# Changing a nanobody against a DUF4399 domain-containing protein

The target is a DUF4399 domain-containing protein from Gemmatimonadota.

Target sequence: MNNSRKLSLAVLTIALLACGDTPLAETDADPASDAPIGTVTITQPATGSQVMGGNVTMSLQVAGFPIVPAGDMTSGTGHHHLYLDADLTGVGEPVPTIPGSIIHMGDGSSEYTFEGVAPGEHRLIAVVADGIHIPLQPWIVDTVTFTVN

Starting nanobody, numbered sequentially along its chain: EVQLVESGGGVVQPGRSLRLSCAASGFYFRYYDMHWVRQAPGKGLEWIGNIYANSVAEYNPSLKSLVTISRDDSTNTLYLQMNSLRAEDTAIYYCARAFYYDDHHPEDTILDSWGKGTLVTVSS

Backbone model:
């Protein structure tokens, strides 16, 4: 069975986030409120590094805020997303899912392995987004480039 | 408001083909993984397949040779092409929007918005 990503059970789920309490805006108006709440760092692979073979394990570290699972809309929190060889989506647009390229780490994990990555140069972007996958603003992102041999 | 509206159902003879449409509004359709699901009379839900934002589709293995899913992001429309229809394909057909929690656990994907369905009856 080759369906590790596929849930064959279609559940009629009304998980409508119809919330009358949708936060409209934070009240911070100072110039310092334009700073990101923290940072994310791609600790592996390092920029300029070489990876042998087609399996690329990446690791992430955050500072200044907690990682929480997808679906959690707590202000000042988020979870990891990865863009391999793809450009970030626009402000206010959700992170898509594209197997092998745009990945959601919704369980709150900080490691992911890309399989079957072609030889050559690659770019990996890590971005933190909220529980409904909208990237936090100001951006909490990091970018590395690496080579697969 | 998220809305999904299926159309194209009806009565069709066995052996014929049918194309269903799902009109989407109220969200950024182009970024979402979209699914087709059906329910035959007296049966549970059966997943047909999905299509990712890059237009790559995956299918229920038992239906893969009979169906094709496509999308048109310029018109926010999802399609299901069904070929060589049989009486057992009689069902209500739904389109649904996926909410992915985690690529480590794709089994936790929730279909968070559904259309009302369109009935397909395959009858000689």
């Amino acid at each position: 069975m080759n369906n590790s990503r596929k849930l064959s059970l279609a559940v009629l789920t009304i998980a409508l986030l119809a919330c009358g309490d949708t936060p409209l805006a934070e009240t911070d108006a100072d110039p310092a409120s334009d700073a990101p709440i923290g940072t994310v760092t791609i600790t592996q692979p390092a920029t300029g590094s070489q990876v042998m073979g087609g399996n690329v394990t990446m690791s992430l570290q955050v500072a200044g805020f907690p990682i929480v699972p997808a679906g959690d809309m707590t202000s000042g929190t988020g979870h990891h997303h990865l863009y391999l060889d793809a450009d970030l989506t626009g402000v206010g647009e959700p992170v898509p899912t594209i197997p092998g390229s745009i990945i959601h780490m919704g369980d709150g994990s900080s490691e992911y392995t890309f399989e079957g990555v072609a030889p050559g140069e690659h770019r990996l972007i890590a971005v933190v987004a909220d529980g409904i996958h909208i990237p936090l603003q100001p951006w909490i992102v990091d970018t590395v480039t690496f080579t697969v041999n | 408001e998220v809305q999904l509206v299926e159309s194209g159902g009806g009565v069709v003879q066995p052996g014929r083909s049918l194309r269903l449409s799902c009109a989407a509004s109220g969200f950024y359709f182009r970024y979402y993984d979209m699914h087709w699901v059906r329910q035959a009379p007296g049966k549970g839900l059966e997943w047909i397949g999905n299509i990712y934002a890059n237009s790559v589709a995956e299918y229920n293995p038992s239906l893969k040779s009979l169906v094709t899913i496509s999308r048109d992001d310029s018109t926010n429309t999802l399609y299901l092409q069904m070929n060589s229809l049989r009486a057992e394909d009689t069902a209500i057909y739904y389109c649904a929007r996926a909410f992915y929690y985690d690529d480590h656990h794709p089994e936790d994907t929730i279909l968070d918005s559904w259309g009302k369905g369109t009935l397909v009856t395959v009858s000689s």

All structures and binding changes here are computed predictions, not measurements.

## Tyr31Met, Phe99Ile and Asp102Glu

In the binder's CDR1 loop, Tyr31 rests on target Thr89, Glu93, Pro94 and Pro96 and hydrogen-bonds to Glu93. In CDR3, Phe99 meets target Ile132 and His133, while Asp102 touches target Gly106 and Asp107. Does changing them to Met, Ile and Glu improve, impair or maintain binding?

It likely impairs it severely. No reliable bound structure emerges, so the damage cannot be traced to any one change.

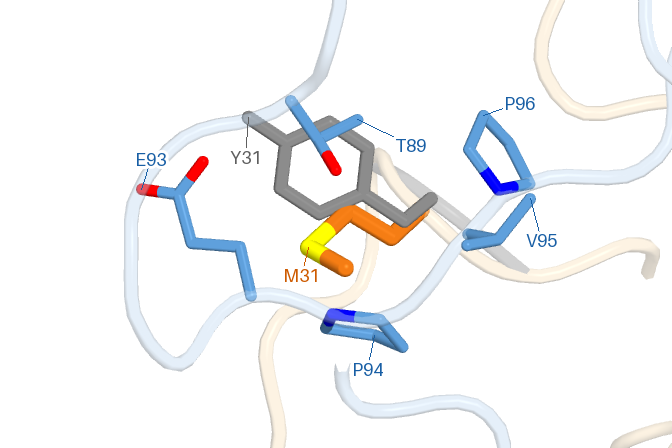
Tyr31Met overlaid on the earlier pose near target Thr89, Glu93, Pro94 and Pro96, with the old side chain gray, the new one orange and the target blue. Each close-up shows one of several predicted models, with close polar atoms joined by dashes; only those that persist from model to model count as bonds in the text.

## Asn54Trp

Binder Asn54, in CDR2, lies against target Ile98. Should Asn54Trp be avoided?

Yes, predicted binding drops sharply, and the nanobody's placement becomes uncertain. Tryptophan can pair well with isoleucine, but it may be too bulky here.

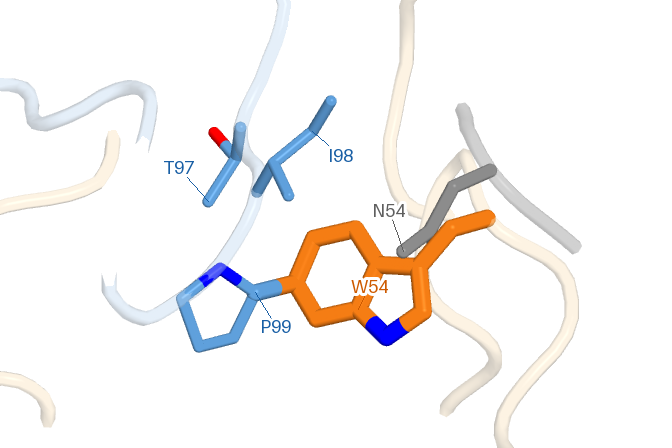
Asn54Trp beside target Thr97, Ile98 and Pro99.

## Leu111Asp

Binder Leu111, in CDR3, only grazes target Val11 and Thr13. What happens to predicted affinity with Leu111Asp?

It falls steeply, with no convincing pose. Such faint contacts hardly explain the loss, though the leucine may help support its own loop.

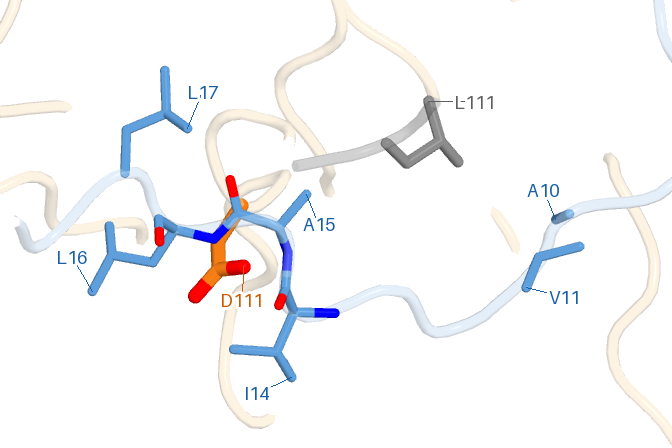
Leu111Asp overlaid on the earlier pose near target Val11, Ile14 and Leu17.

## Asp102Glu

Binder Asp102 hydrogen-bonds to the backbone of target Gly106 and sits beside the like-charged target Asp107. How would Asp102Glu alone change the interaction?

It is predicted to weaken it greatly, leaving no dependable pose. The charge is unchanged, so the extra length is the likely problem. This change could account for the first candidate's loss by itself.

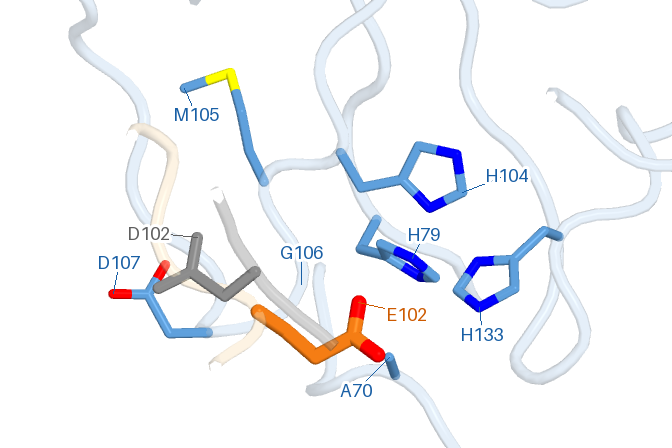
Asp102Glu near target His104, Met105, Gly106 and Asp107.

## Tyr101Trp, His104Lys and Glu107Gly

In CDR3, Tyr101 touches target Ala70 and pairs backbones with Gly106. Binder His104 rests on target Tyr112 and hydrogen-bonds to Ser109 and the Glu111 backbone, while binder Glu107 has no lasting contact. Does changing them to Trp, Lys and Gly help, hurt or maintain binding?

It likely hurts. Lys104 keeps the histidine's partners and adds a salt bridge to target Asp107, and Gly107 stays out of contact. However, the pose shifts and Trp101 loses the backbone bond, which may outweigh the new charge pair.

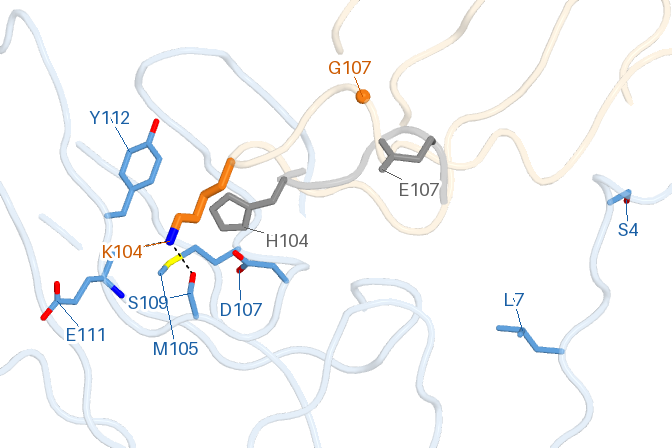
His104Lys and Glu107Gly with target Asp107, Ser109, Glu111 and Tyr112.

## Tyr32Met, Phe99Asp and Asp103Asn

Binder Tyr32 leans on target Pro94, and Phe99 on target Ile132 and His133. Binder Asp103 touches target Ile103 and holds the target His104 backbone through both its side chain and its backbone. Should changing them to Met, Asp and Asn be avoided?

Yes, modelled binding drops. In a shifted pose, Met32 only brushes Pro94, Asp99 trades packing for a hydrogen bond to His133, and Asn103 bonds to the target Ile102 backbone instead. Any of these could contribute.

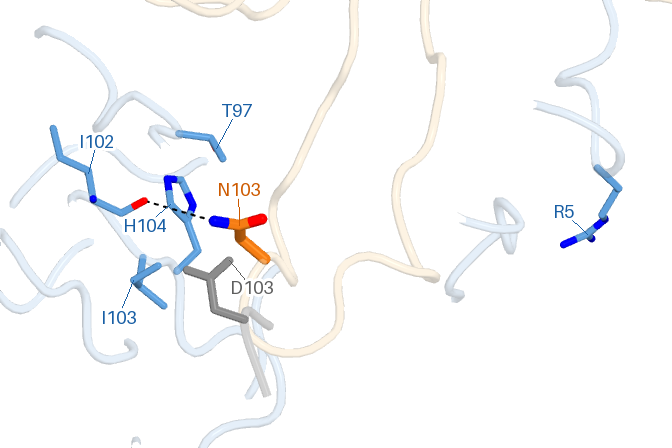
Asp103Asn near target Ile102, Ile103 and His104.

## Asp102Tyr

Binder Asp102 bonds to target Gly106 at the price of sitting near the negative target Asp107. How does predicted affinity respond to Asp102Tyr?

It falls. Tyrosine removes the repulsion and hydrogen-bonds to Asp107, but the Gly106 bond disappears and binder Phe99 swaps target Ile132 for Ala70. The large ring seems to disturb the loop's fit.

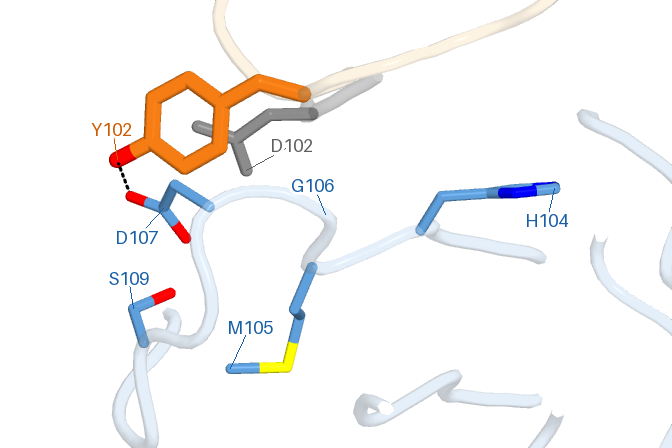
Asp102Tyr beside target Gly106, Asp107 and Ser109.

## Asp102His

The best design so far still has Asp102 against target Gly106 and Asp107. How would Asp102His change the interaction?

It is expected to weaken it badly, and no trustworthy pose results. Three larger replacements have now lost ground, suggesting that this spot suits aspartate's compact shape.

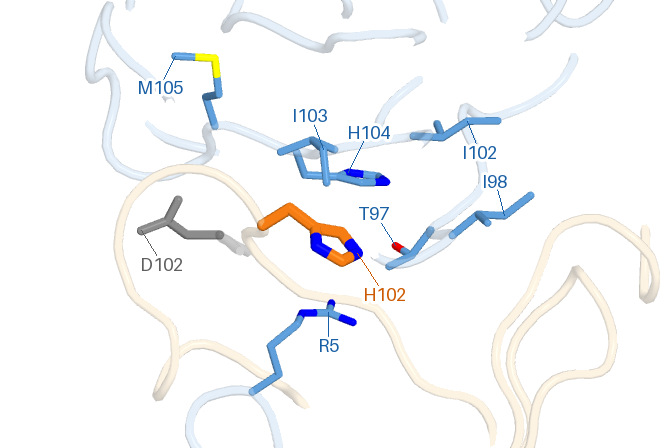
Asp102His overlaid on the earlier pose near target Ile103, His104 and Met105.

## Ala53Pro, Phe99Met and Asp103Ser

Ala53, in CDR2, skims target Pro96, Thr97 and Ile98. Binder Phe99 meets target Ile132 and His133, and Asp103 holds target Ile103 and His104. Does changing them to Pro, Met and Ser improve, impair or maintain binding?

It likely maintains it, and the changes are not kept. Pro53 settles on target Pro96, Met99 retains His133, and Ser103 reproduces the aspartate's contacts. Hydrogen bonding may therefore matter more than charge at binder position 103.

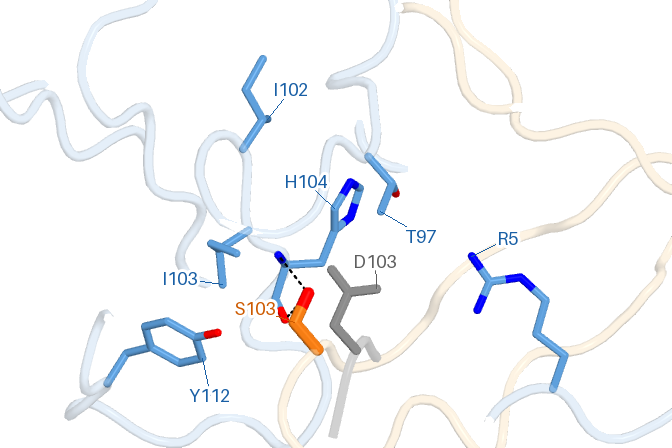
Asp103Ser near target Ile103, His104 and Tyr112.

## Tyr100Phe

Tyr100, in CDR3, rests on target Thr97, and its backbone hydrogen-bonds to target His133. Should Tyr100Phe be avoided?

No, it boosts predicted binding, and this becomes the best design so far. Phe100 only grazes target Ala70 and His133, so the contacts do not explain the gain. Perhaps the missing hydroxyl was costly to bury.

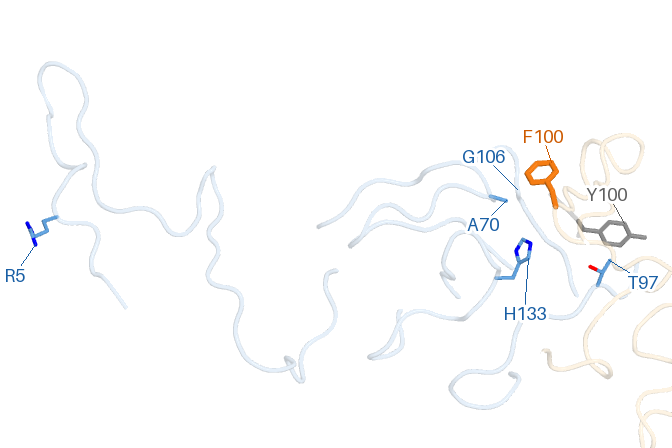
Tyr100Phe with target Ala70, Thr97 and His133.

## Ile110Asp

Ile110, in CDR3, touches target Thr13 in the starting design but has no stable contact once Phe100 is present. What does Ile110Asp do to predicted affinity?

It falls sharply. Asp110 brushes target Thr13 and Ile14, and the pose shifts, with binder Asp102 gaining a bond to the target Asp107 backbone. These contacts offer no clear cause.

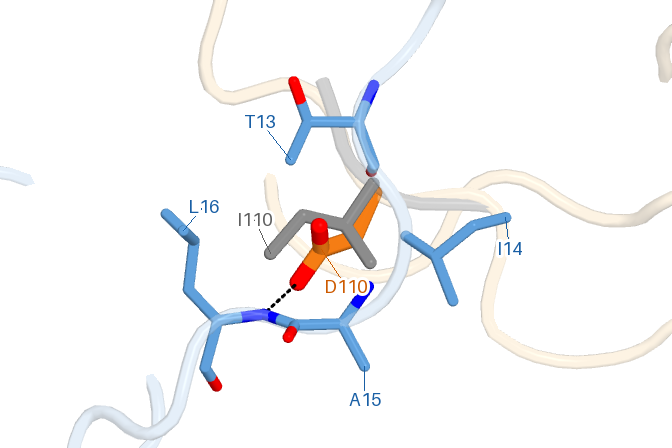
Ile110Asp near target Thr13 and Ile14, with the old binder overlaid on the new pose.

## Tyr28Arg, Tyr52Phe and Phe100Tyr

Tyr28, in CDR1, lies on target Glu93 and Pro94, and Tyr52, in CDR2, on target Thr97 and Pro99. Binder Phe100 lightly touches target Ala70 and His133. How would changing them to Arg, Phe and Tyr affect the interaction?

It is predicted to weaken it. In a shifted pose, Arg28 adds a salt bridge to Glu93, Phe52 keeps its partners, and Tyr100 meets target Thr97 and His104. Undoing Tyr100Phe is a plausible cause, though this candidate does not isolate it.

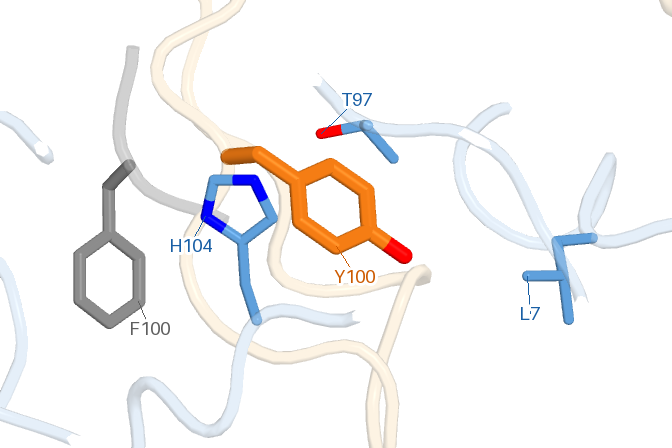
Phe100Tyr near target Thr97 and His104, with the old binder overlaid on the new pose.

## Asp108Lys, Thr109Val and Ile110Asp

None of these CDR3 residues touches the target consistently. Does changing them to Lys, Val and Asp improve, impair or maintain binding?

It likely improves it, and all three join Phe100 in the best design so far. They still make no steady contact, but the pose adjusts and binder His104 gains a hydrogen bond to target Asp107. Since Ile110Asp alone is harmful, its effect appears to depend on its neighbours, perhaps through loop shape or local charge balance.

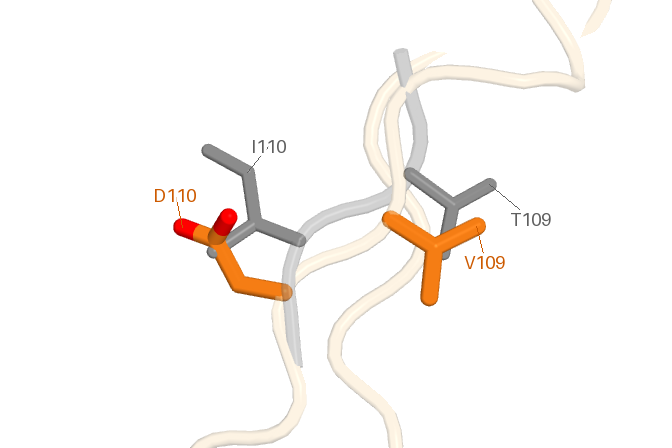
Thr109Val and Ile110Asp, with no target residue close enough to draw.

## Ala53Asn, Asp103Gln and His105Asn

Binder Ala53 skims target Pro96 through Ile98, and His105 skims target Asp107. Binder Asp103 bonds to the target His104 backbone and touches Ile103 and Tyr112. Should Ala53Asn, Asp103Gln and His105Asn together be avoided?

Yes, predicted binding plunges, with no reliable pose. Glutamine may be too long to preserve the backbone bonds, but the other two changes could also be responsible.

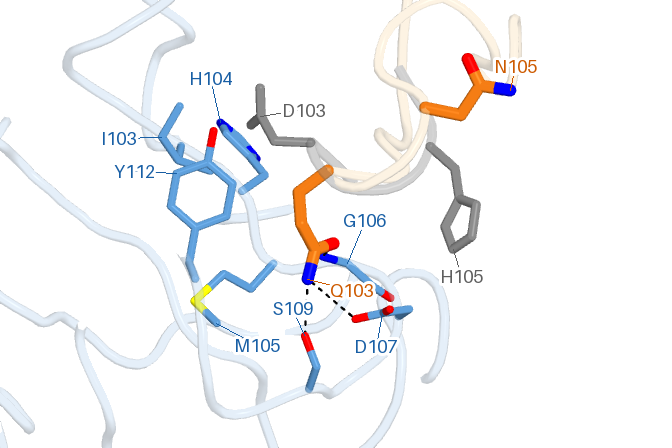
Asp103Gln and His105Asn near target Ile103, His104, Asp107 and Tyr112.

## Asp33Ala

Asp33, in CDR1, follows two contacting tyrosines but has no steady partner itself. How does predicted affinity change with Asp33Ala?

It rises, and the change is carried forward. The nanobody shifts so that Ala33 rests on target Thr97, binder Tyr31 and Ala53 both pair backbones with that threonine, and Ala53 meets target Ile98. Removing a charged, water-loving side chain probably lets both loops approach more closely.

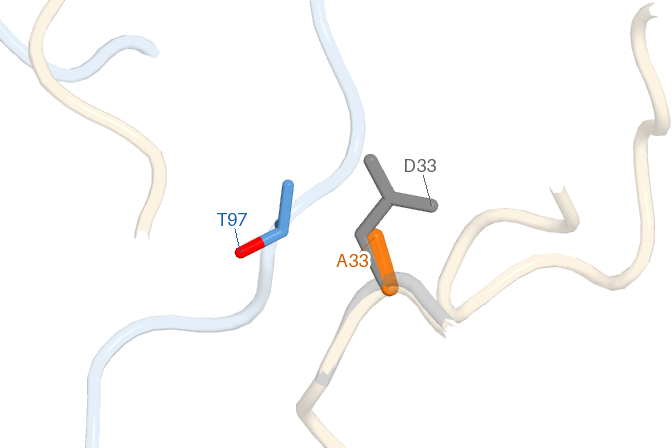
Asp33Ala beside target Thr97, with the old binder overlaid on the new pose.

## His104Arg

Binder His104 now hydrogen-bonds to target Asp107, Ser109 and the Glu111 backbone, and leans on Tyr112. How would His104Arg change the interaction?

It is predicted to weaken it greatly. Arginine forms a salt bridge with Asp107 and keeps the other partners, but the pose moves. Despite some new contacts nearby, binder Phe99 leaves target Ala70 and Phe100 leaves target Pro99. As may also happen with lysine, a long cation seems to displace the loop.

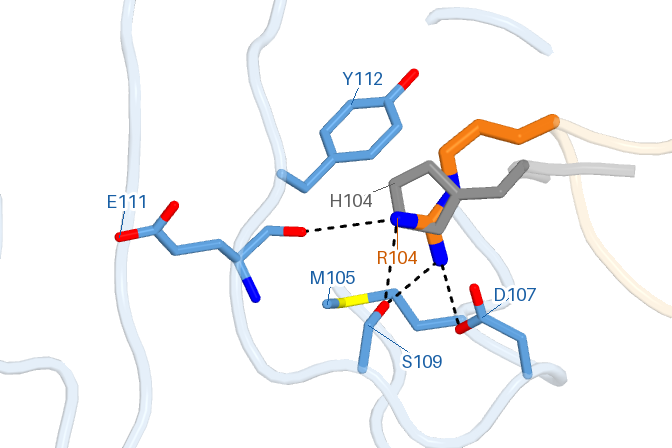
His104Arg with target Asp107, Ser109, Glu111 and Tyr112.

## Asp102Gly

Binder Asp102 now nestles against target Met105, Gly106 and the like-charged Asp107. Does Asp102Gly help, hurt or maintain binding?

It likely hurts severely. Glycine scarcely reaches target His104 and Gly106, and the shifted binder loses the target Thr97 contacts made by Tyr31, Ala33 and Ala53. Lost packing and added flexibility probably outweigh any relief from repulsion.

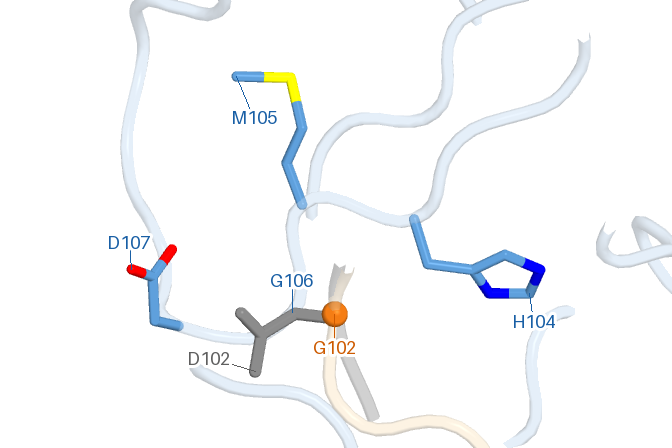
Asp102Gly near target His104, Met105, Gly106 and Asp107.

## Asp110Ile

Binder Asp110 has no lasting target contact. Should restoring the original isoleucine be avoided?

Yes, computed binding drops steeply. Ile110 makes no steady contact either, but the pose shifts, separating binder Phe99 from target Ala70 and Phe100 from target Pro99 and His104. Alongside Lys108 and Val109, aspartate may help position CDR3.

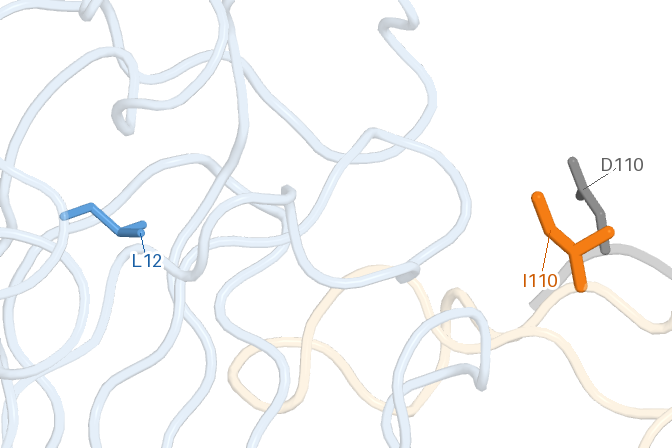
Asp110Ile with target Leu12.

## The final design and what this target wants

The best design overall carries Asp33Ala, Tyr100Phe, Asp108Lys, Thr109Val and Ile110Asp. It is predicted to bind far better than the starting nanobody, with a confidently modelled interface.

Final sequence: EVQLVESGGGVVQPGRSLRLSCAASGFYFRYYAMHWVRQAPGKGLEWIGNIYANSVAEYNPSLKSLVTISRDDSTNTLYLQMNSLRAEDTAIYYCARAFFYDDHHPEKVDLDSWGKGTLVTVSS

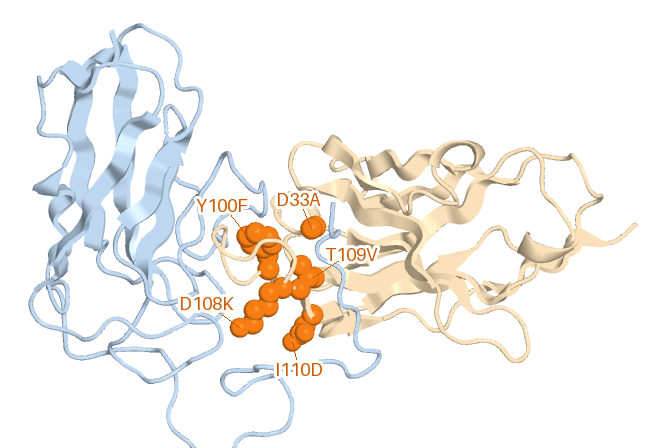
The final complex, with the target pale blue, the binder pale orange and the changed side chains as orange spheres.

The predictions favor a binder that covers target Glu93 through Pro99 with aromatic rings, here Tyr28, Tyr31, Tyr32 and Tyr52. Small residues at binder positions 33, 53 and 54 appear to leave room for backbone pairing with target Thr97.

In CDR3, they favor hydrophobic Phe99 against target Ala70, Ile132 and His133, and phenylalanine over tyrosine at position 100. Binder Tyr101 and Asp103 hold the target backbone at Gly106 and His104, with serine a possible alternative at 103. Aspartate beats every replacement tried at binder position 102, and histidine at 104 suits the polar patch around target Asp107 and Ser109. Lys108, Val109 and Asp110 are best kept as a set, despite having no steady target contact.

The modelled results argue against bulk at binder position 54, aspartate at 33 or 111, resizing residue 102, and long cations at 104. They also caution against chasing salt bridges: every candidate that gains one has weaker predicted binding, so the fit of the whole loop appears to matter more.